The target was a methylated-DNA-[protein]-cysteine S-methyltransferase DNA binding domain-containing protein from Acidihalobacter.

Target sequence: MTSRLIGALPMPWATLGVHAESDRLTGLDWLTAESDVTPEGGPLTTTERVLLERCRSQIERYLQDPAQGFDLPLTEALGTPFQRRVWAALCAIPTGEVRSYGTLAAALGSGPRAVAQACRANPWALVVPCHRVVSSNGWGGYGGATDTDSRLLRVKRAILAHEGATVQAHSSSAS

Starting nanobody, numbered sequentially along the chain: EVQLVESGGGLVQAGGSLRLSCVASGITGGRFFAAWYRQPPGNERDWVATIMSGIRSYADSVKGRFTVSRDNAKNTLYLQMNSLEPEDTATYYCWDQRHQIWGQGTLVTVSS

In silico complex, binder last:
């Protein structure tokens, strides 16, 4: 019925909040240090515990080997048709690769701004790999953060480094 | 060890149809996220279609003509290609997101 935080999974660059409704993930997001990690709405159900353990296990494998992909149940109740097209296209980007907003937009018959907005709307950080989309001259945004700053852009850089991806973002602000 | 084998390619006249299959072996249990790519002669691999849970996404160049589907009982991904055009000539590859692996490809040639 109602989406809620069911757990928090520490990773080297941030803690991943896990949100679910029943047996489906409704969100994955990078928590701040001030975030309340207590599950909302009381003790976890058996279904939620199984789902959280599935997430934990796959995250551990990904940390050991970033070529290990994810097989997690995402809710089908979120997003506009266009957003879902973008999110599904993101999942086709292999680990270690990046795409520009423009290249992805051309493939989808759309524009880079619309693709960027759909990427910002991605409910499932890491698993739907919007971190693999960059601007043509830098890192681009991540989770609503701007190019020049933030905790979330540091997370994006760390994830891409873990994945072995090469990005020319170091010169983006100077070039 | 997981392996992907594409089949169903061949020569077809423009306007025709083909159905490609990608059989996965060595997969344990569950569902898989998968995509079709194609590599036209002398060009890079281009994304064609993705199936993710119940969501299907298509490159604009094939939208309305191609349909991706899967049969989990057979561990098989399908690409139904209708209204084929010479520009669809390419080697078609399936890619499994979970294992980050590619098949060997199947050649589709569309003659005018």

All structures and binding outcomes here were predicted from models of the complex, not measured.

The first design combined S53G and I55T in the binder's CDR2. Ser53 had grazed the target's Leu74 and Glu76, while Ile55 had rested against its helical Arg84. The modelled interface improved greatly, and this design became the parent sequence. Gly53 still brushed Glu76 and Thr55 still lay against Arg84, while the binder's Tyr58 and Lys63 lost contacts with target Arg85. A smaller, more polar residue may suit the charged Arg84, but the contacts did not explain so large a gain.

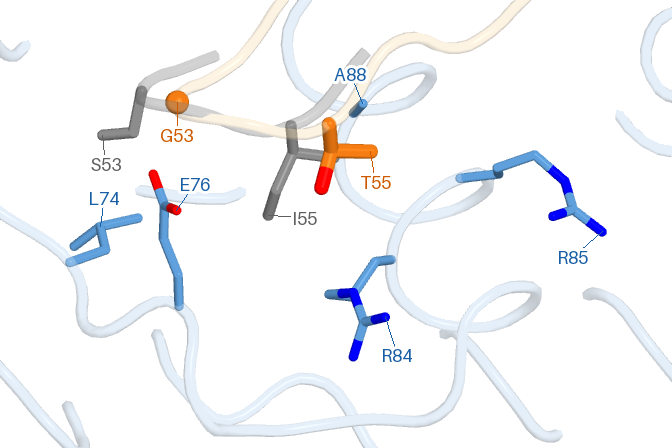
S53G and I55T near target Glu76, Arg84 and Arg85, with old side chains gray, new ones orange and target residues blue. These views use one predicted model apiece and draw its polar contacts as dashes; a bond that most other predictions lack is treated as absent in the text.

Q97R changed a CDR3 glutamine that only skimmed the target's Gly69, Phe70 and Cys91. This single mutation improved the modelled interface and was carried forward. Arg97 packed against Cys91 and hydrogen-bonded to the backbone of target Val127. Arginine's long stem and terminal hydrogen-bond donors probably let it reach a loop that glutamine could not.

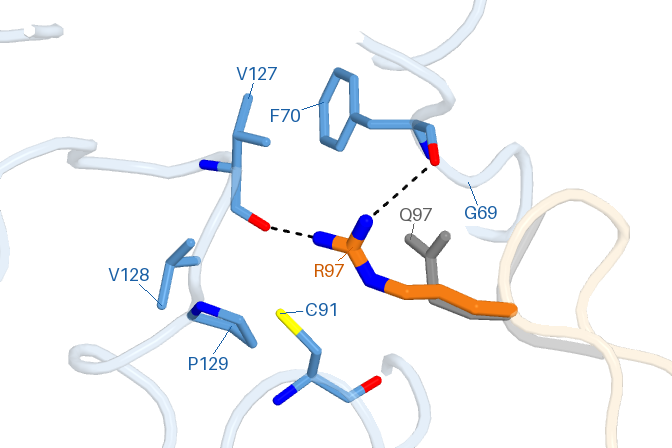
Q97R among target Phe70, Cys91 and Val127.

Next came R31M with R97Y. In CDR1, Arg31 had made a backbone hydrogen bond to target Asp71 and sat near the like-charged Arg24, while Arg97 had engaged Cys91 and Val127. The modelled interface deteriorated sharply, and the parent sequence stood. No reliable binding arrangement emerged. A rigid tyrosine ring may have been unable to copy arginine's reach, though Met31 could also have contributed.

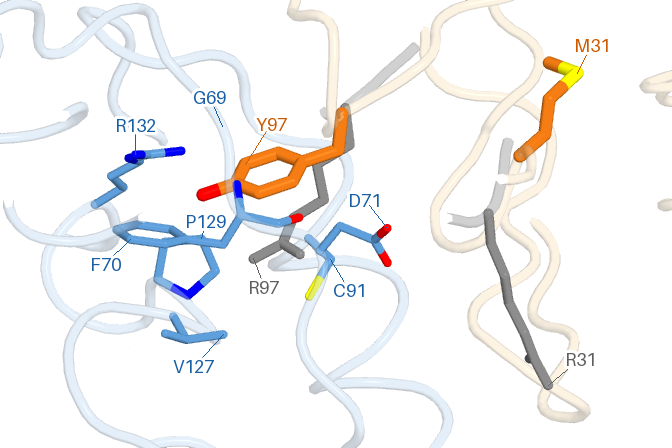
R31M and R97Y laid onto the parent's pose, near target Asp71, Cys91 and Val127.

R56T shortened a CDR2 side chain that made only glancing contact with target Arg85. The modelled interface was essentially unchanged, so the mutation was not kept. Thr56 was just as peripheral, and neighbouring Thr55 lost a contact with Arg85. The positive charge at position 56 apparently mattered little.

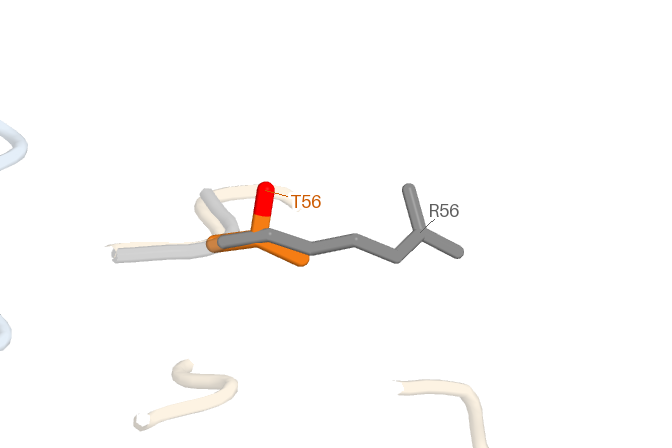
R56T, with no target residue close enough to be drawn.

G53L was paired with R97G. The binder's Gly53 lay at the edge of target Glu76, and Arg97 spanned Cys91 and Val127. A severe deterioration of the modelled interface ruled this design out. The nanobody could not be placed with confidence. Glycine has no side chain to make Arg97's contacts, and leucine may have crowded CDR2, but the two effects could not be separated.

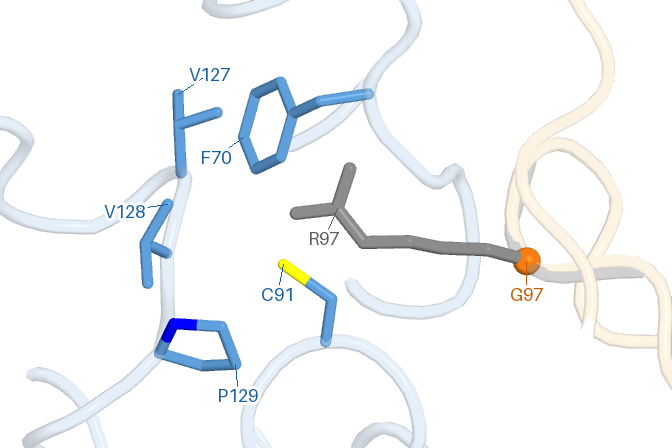
R97G laid onto the parent's pose, near target Phe70, Cys91 and Val127.

Another design joined F33L in CDR1 to R97Y in CDR3. Both original residues leaned on target Cys91, with Arg97 also bonding to Val127. The modelled interface deteriorated markedly, and neither mutation was retained. With no trustworthy pose to inspect, suspicion fell on Tyr97, which this design shared with an earlier setback.

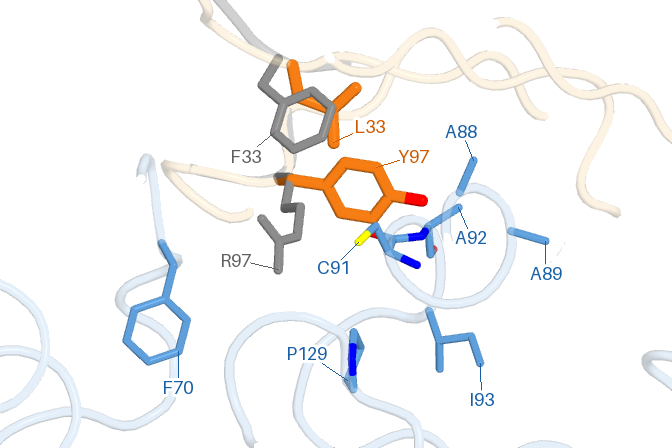
F33L and R97Y laid onto the parent's pose, around target Cys91 and Ala92.

R97Y was then combined with Q100E, also in CDR3. Arg97 had held Cys91 and Val127, while Gln100 had packed on target Ala67 and hydrogen-bonded to both the backbone and side chain of Thr95. Again the modelled interface deteriorated steeply, leaving the parent sequence in place. The binding position was uncertain. Besides losing arginine, the design traded an amide that can donate hydrogen bonds for a carboxylate that only accepts them, possibly a poor match for the Thr95 backbone.

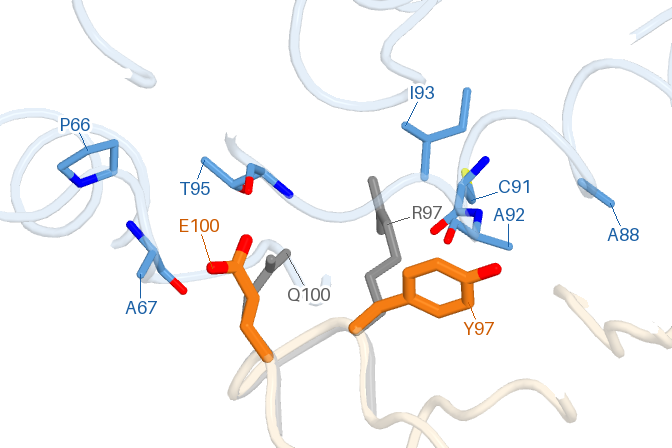
R97Y and Q100E laid onto the parent's pose, near target Ala67, Cys91 and Thr95.

M52V and T55N altered the CDR2 residues facing a target helix, where Met52 touched Ala88 and Cys91, and Thr55 touched Arg84 and Arg85. The pair caused a large deterioration in the modelled interface and was dropped. No dependable complex was predicted. Short, branched valine may have failed to cover the surface that methionine reached, although it was not tested alone.

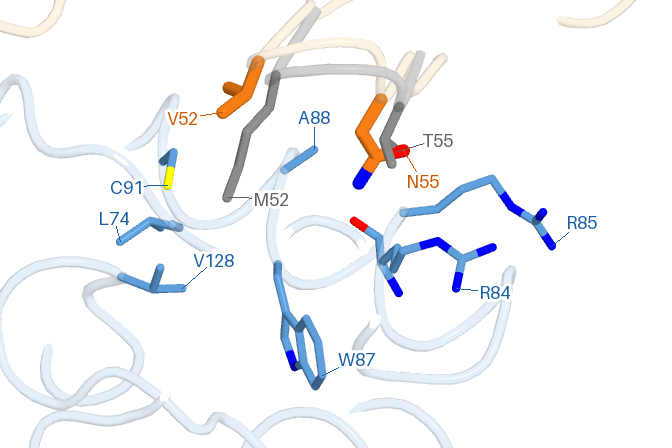
M52V and T55N laid onto the parent's pose, beside target Arg84, Ala88 and Cys91.

T50M and W95M introduced two methionines. Thr50 in CDR2 had sat against target Ala88, and Trp95 in CDR3 had covered Ala92 and Pro94. The modelled interface deteriorated heavily, so the parent sequence remained. The models settled on no convincing orientation. Alanines let a partner approach a helix closely, so a longer residue at 50 may not have fitted, and methionine at 95 lacked tryptophan's broad, flat face.

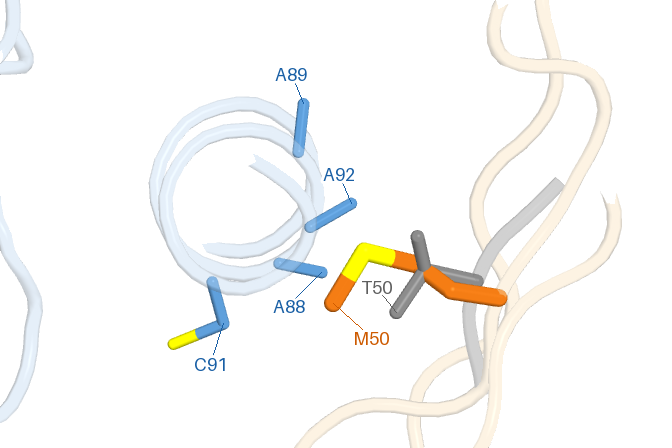
T50M laid onto the parent's pose, near target Ala88, Ala89 and Ala92.

G54S in CDR2 was tested with R98K in CDR3. Gly54 had scarcely met target Glu76. Arg98 had made a backbone hydrogen bond with target Gly69 and both packed against Asp71 and formed a salt bridge with it. Together the mutations improved the modelled interface, and both entered the parent sequence. Lys98 preserved those interactions, while Ser54 hydrogen-bonded to Glu76 through its backbone and side chain. Engaging that carboxylate was a plausible source of the gain, though neither mutation was isolated.

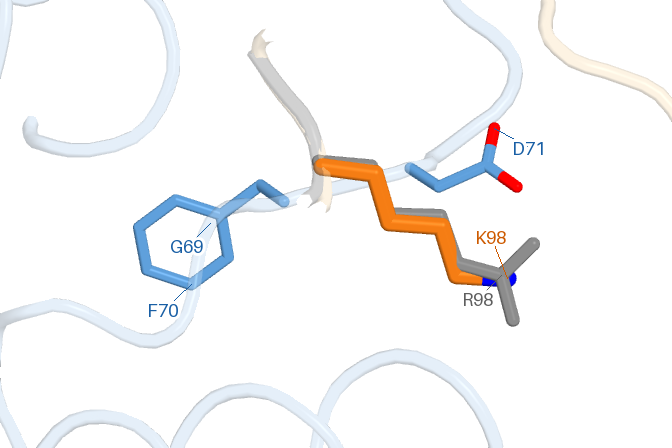
R98K beside target Gly69, Phe70 and Asp71.

S57A removed a CDR2 hydroxyl from a residue that packed on target Arg85 and hydrogen-bonded to its backbone. The modelled interface held steady, and serine was kept. Ala57 retained the packing without the bond, while the binder's Tyr58 gained a backbone bond to Arg85 and Tyr37 packed on target Ala92. The serine's bond seemed dispensable, perhaps because these contacts compensated.

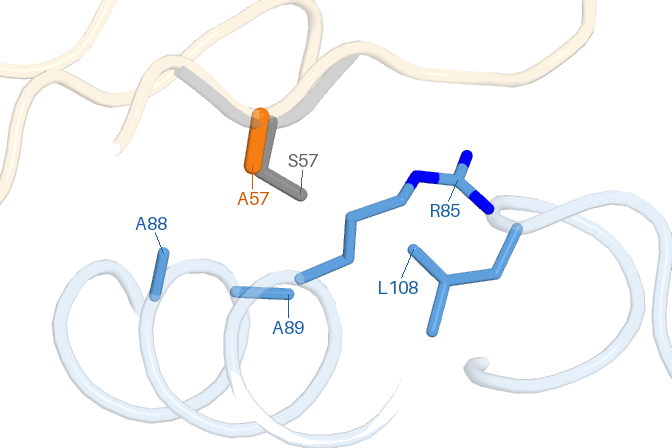
S57A near target Arg85, Ala88 and Leu108.

G29L and F33V both fell in CDR1, where Gly29 had no lasting target contact and Phe33 rested on target Cys91. The result was an improved modelled interface and a new parent sequence. Leu29 made no steady contact either, and Val33 still touched Cys91, although Met52 no longer did. The unmutated Phe32, however, gained a backbone hydrogen bond to target Asp71 and packing on Asp71 and Leu72. The pair may have acted indirectly, helping the loop settle against the target.

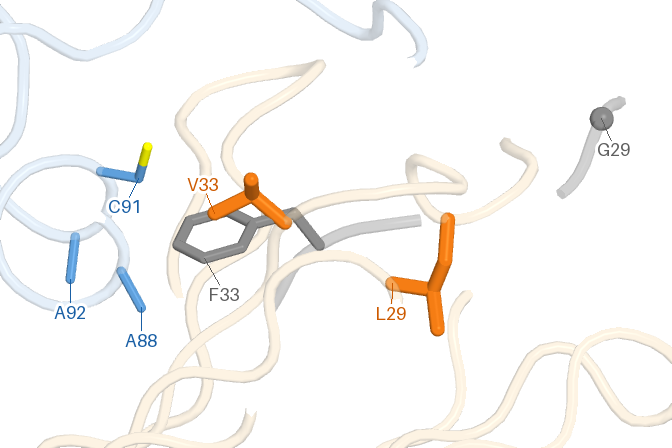
G29L and F33V, with target Ala88, Cys91 and Ala92.

F32P was next combined with R97Y. Phe32 had bonded through its backbone to target Asp71 and covered Asp71, Leu72 and Pro73. Arg97 by now bonded to the backbones of both Phe70 and Val127 while touching Cys91. The modelled interface deteriorated drastically, and the design was set aside. Its placement was unresolved. Proline lacks both an aromatic ring and a backbone NH, so it may have compounded the loss of arginine.

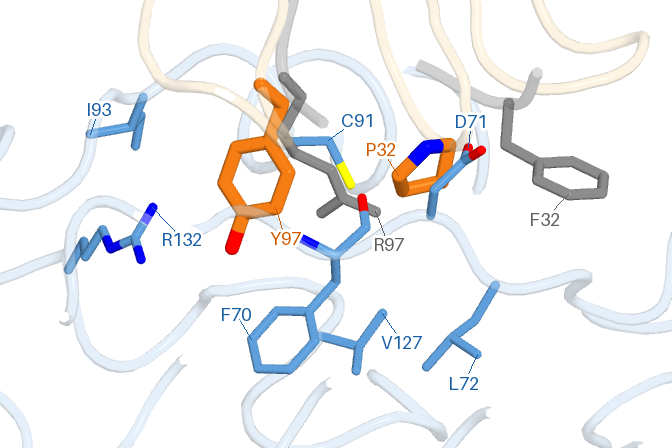
F32P and R97Y laid onto the parent's pose, near target Asp71, Leu72 and Val127.

R31N and S54R changed two binder residues facing acidic partners. Arg31 had bonded through its backbone to Asp71, and Ser54 had bonded twice to Glu76. The modelled interface neither improved nor deteriorated appreciably, and the parent sequence stayed. Both backbone bonds survived, and Arg54 packed on Glu76 in place of the serine's side-chain bond. Main-chain contacts can persist through substitution, which probably explained the tolerance.

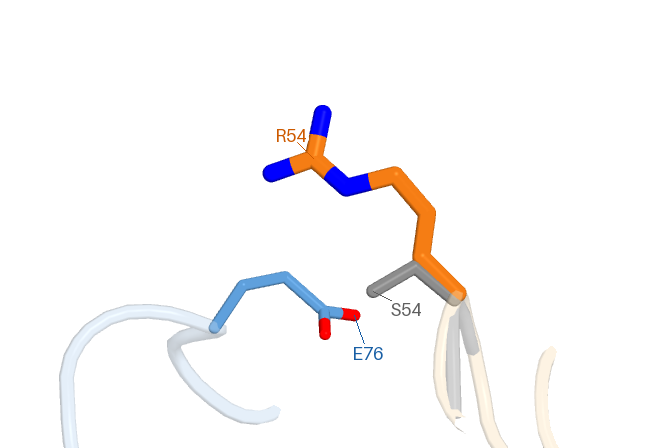
S54R beside target Glu76.

T55N was paired with Y58A in CDR2. Thr55 had packed against and hydrogen-bonded to target Arg84, whereas Tyr58 had just brushed Ala107 and Leu108. Little changed in the modelled interface overall, and neither mutation was adopted. Asn55 bonded to the backbone of Arg84, and the Ala58 backbone bonded to Arg85, amid offsetting shifts elsewhere. Asparagine's acceptability here pointed to Val52 as the likelier cause of the earlier M52V and T55N result.

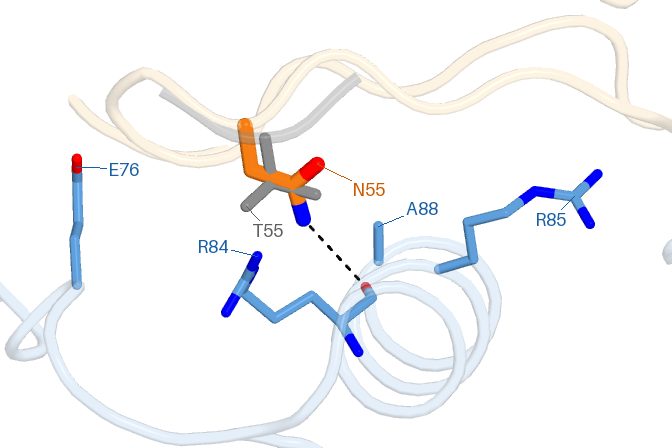
T55N near target Arg84, Arg85 and Ala88.

G30A in CDR1 accompanied Y58F in CDR2. Gly30 had been on the fringe of target Asp71, and Tyr58 on the fringe of Ala107 and Leu108. The modelled interface stayed about the same, as did the parent sequence. Both replacements remained marginal, and the binder's Gln100 lost its packing on target Gly69. An added methyl and a missing hydroxyl probably counted for little at the rim.

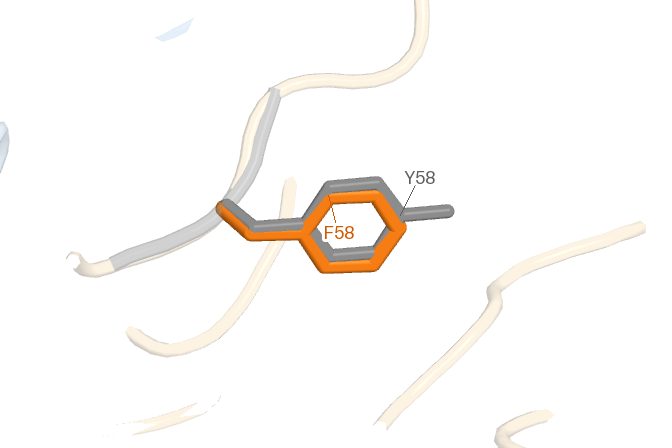
Y58F, with no target residue near enough to be shown.

F32Y and M52F changed the binder's Phe32, which lay on target residues Asp71 to Pro73, and Met52, which lay on Trp87 and Ala88. The modelled interface was comparable to that of the parent sequence, which was retained. Tyr32 kept the same contacts, and Phe52 additionally reached the target's Leu74, Arg84, Cys91 and Val128. There was evidently room for a ring, but the wider contact brought no clear predicted benefit.

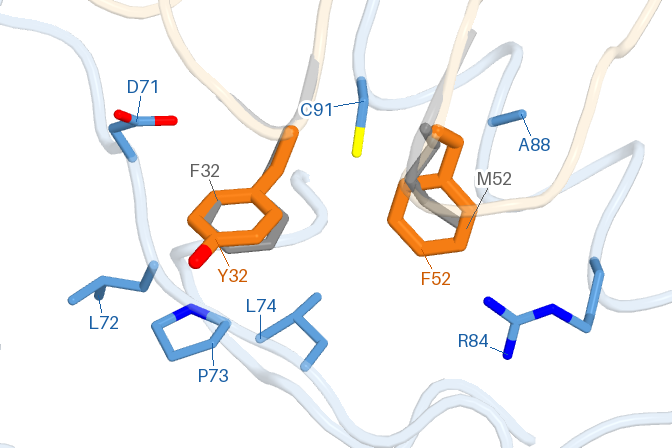
F32Y and M52F near target Asp71, Leu72, Leu74, Ala88 and Cys91.

The best design overall carried G29L, F33V, S53G, G54S, I55T, Q97R and R98K. Its modelled interface was confidently predicted and greatly improved over the start.

Final sequence: EVQLVESGGGLVQAGGSLRLSCVASGITLGRFVAAWYRQPPGNERDWVATIMGSTRSYADSVKGRFTVSRDNAKNTLYLQMNSLEPEDTATYYCWDRKHQIWGQGTLVTVSS

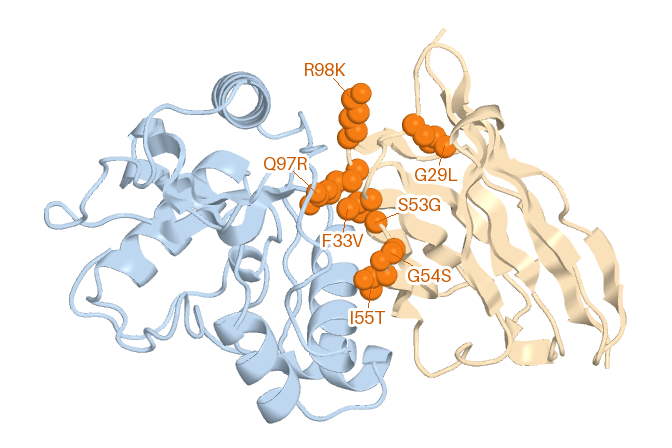
The final complex, with the target pale blue, the binder pale orange and the mutated side chains as orange spheres.

Taken together, the predictions favored a binder that covered the target helix from Arg84 to Ala92 and hydrogen-bonded to the loops beside it. The clearest preference was for arginine at binder position 97, lying on Cys91 and reaching the backbones of Phe70 and Val127. Against the helix, the favored design placed a compact Thr50, a small hydrophobic Val33 and a broad Trp95, with methionine or phenylalanine acceptable at 52 and threonine or asparagine at 55. Framework residues Tyr37, Trp47 and Asp60 added contacts around target Ala92 and Ala107 but were never varied.

Along the target's loops, the models favored an aromatic residue at binder position 32 over Asp71 to Pro73, a basic residue at 98 near Asp71, a residue at 54 able to bond to Glu76, and glutamine at 100 facing Thr95. Positions 30, 31, 56, 57 and 58 tolerated at least some change. The predictions argued most strongly against replacing Arg97 with tyrosine or glycine, although those mutations always came with another. Valine at 52, methionine at 50 or 95, proline at 32, leucine at 53 and glutamate at 100 also warranted caution, each having appeared only in a pair that made the modelled interface deteriorate.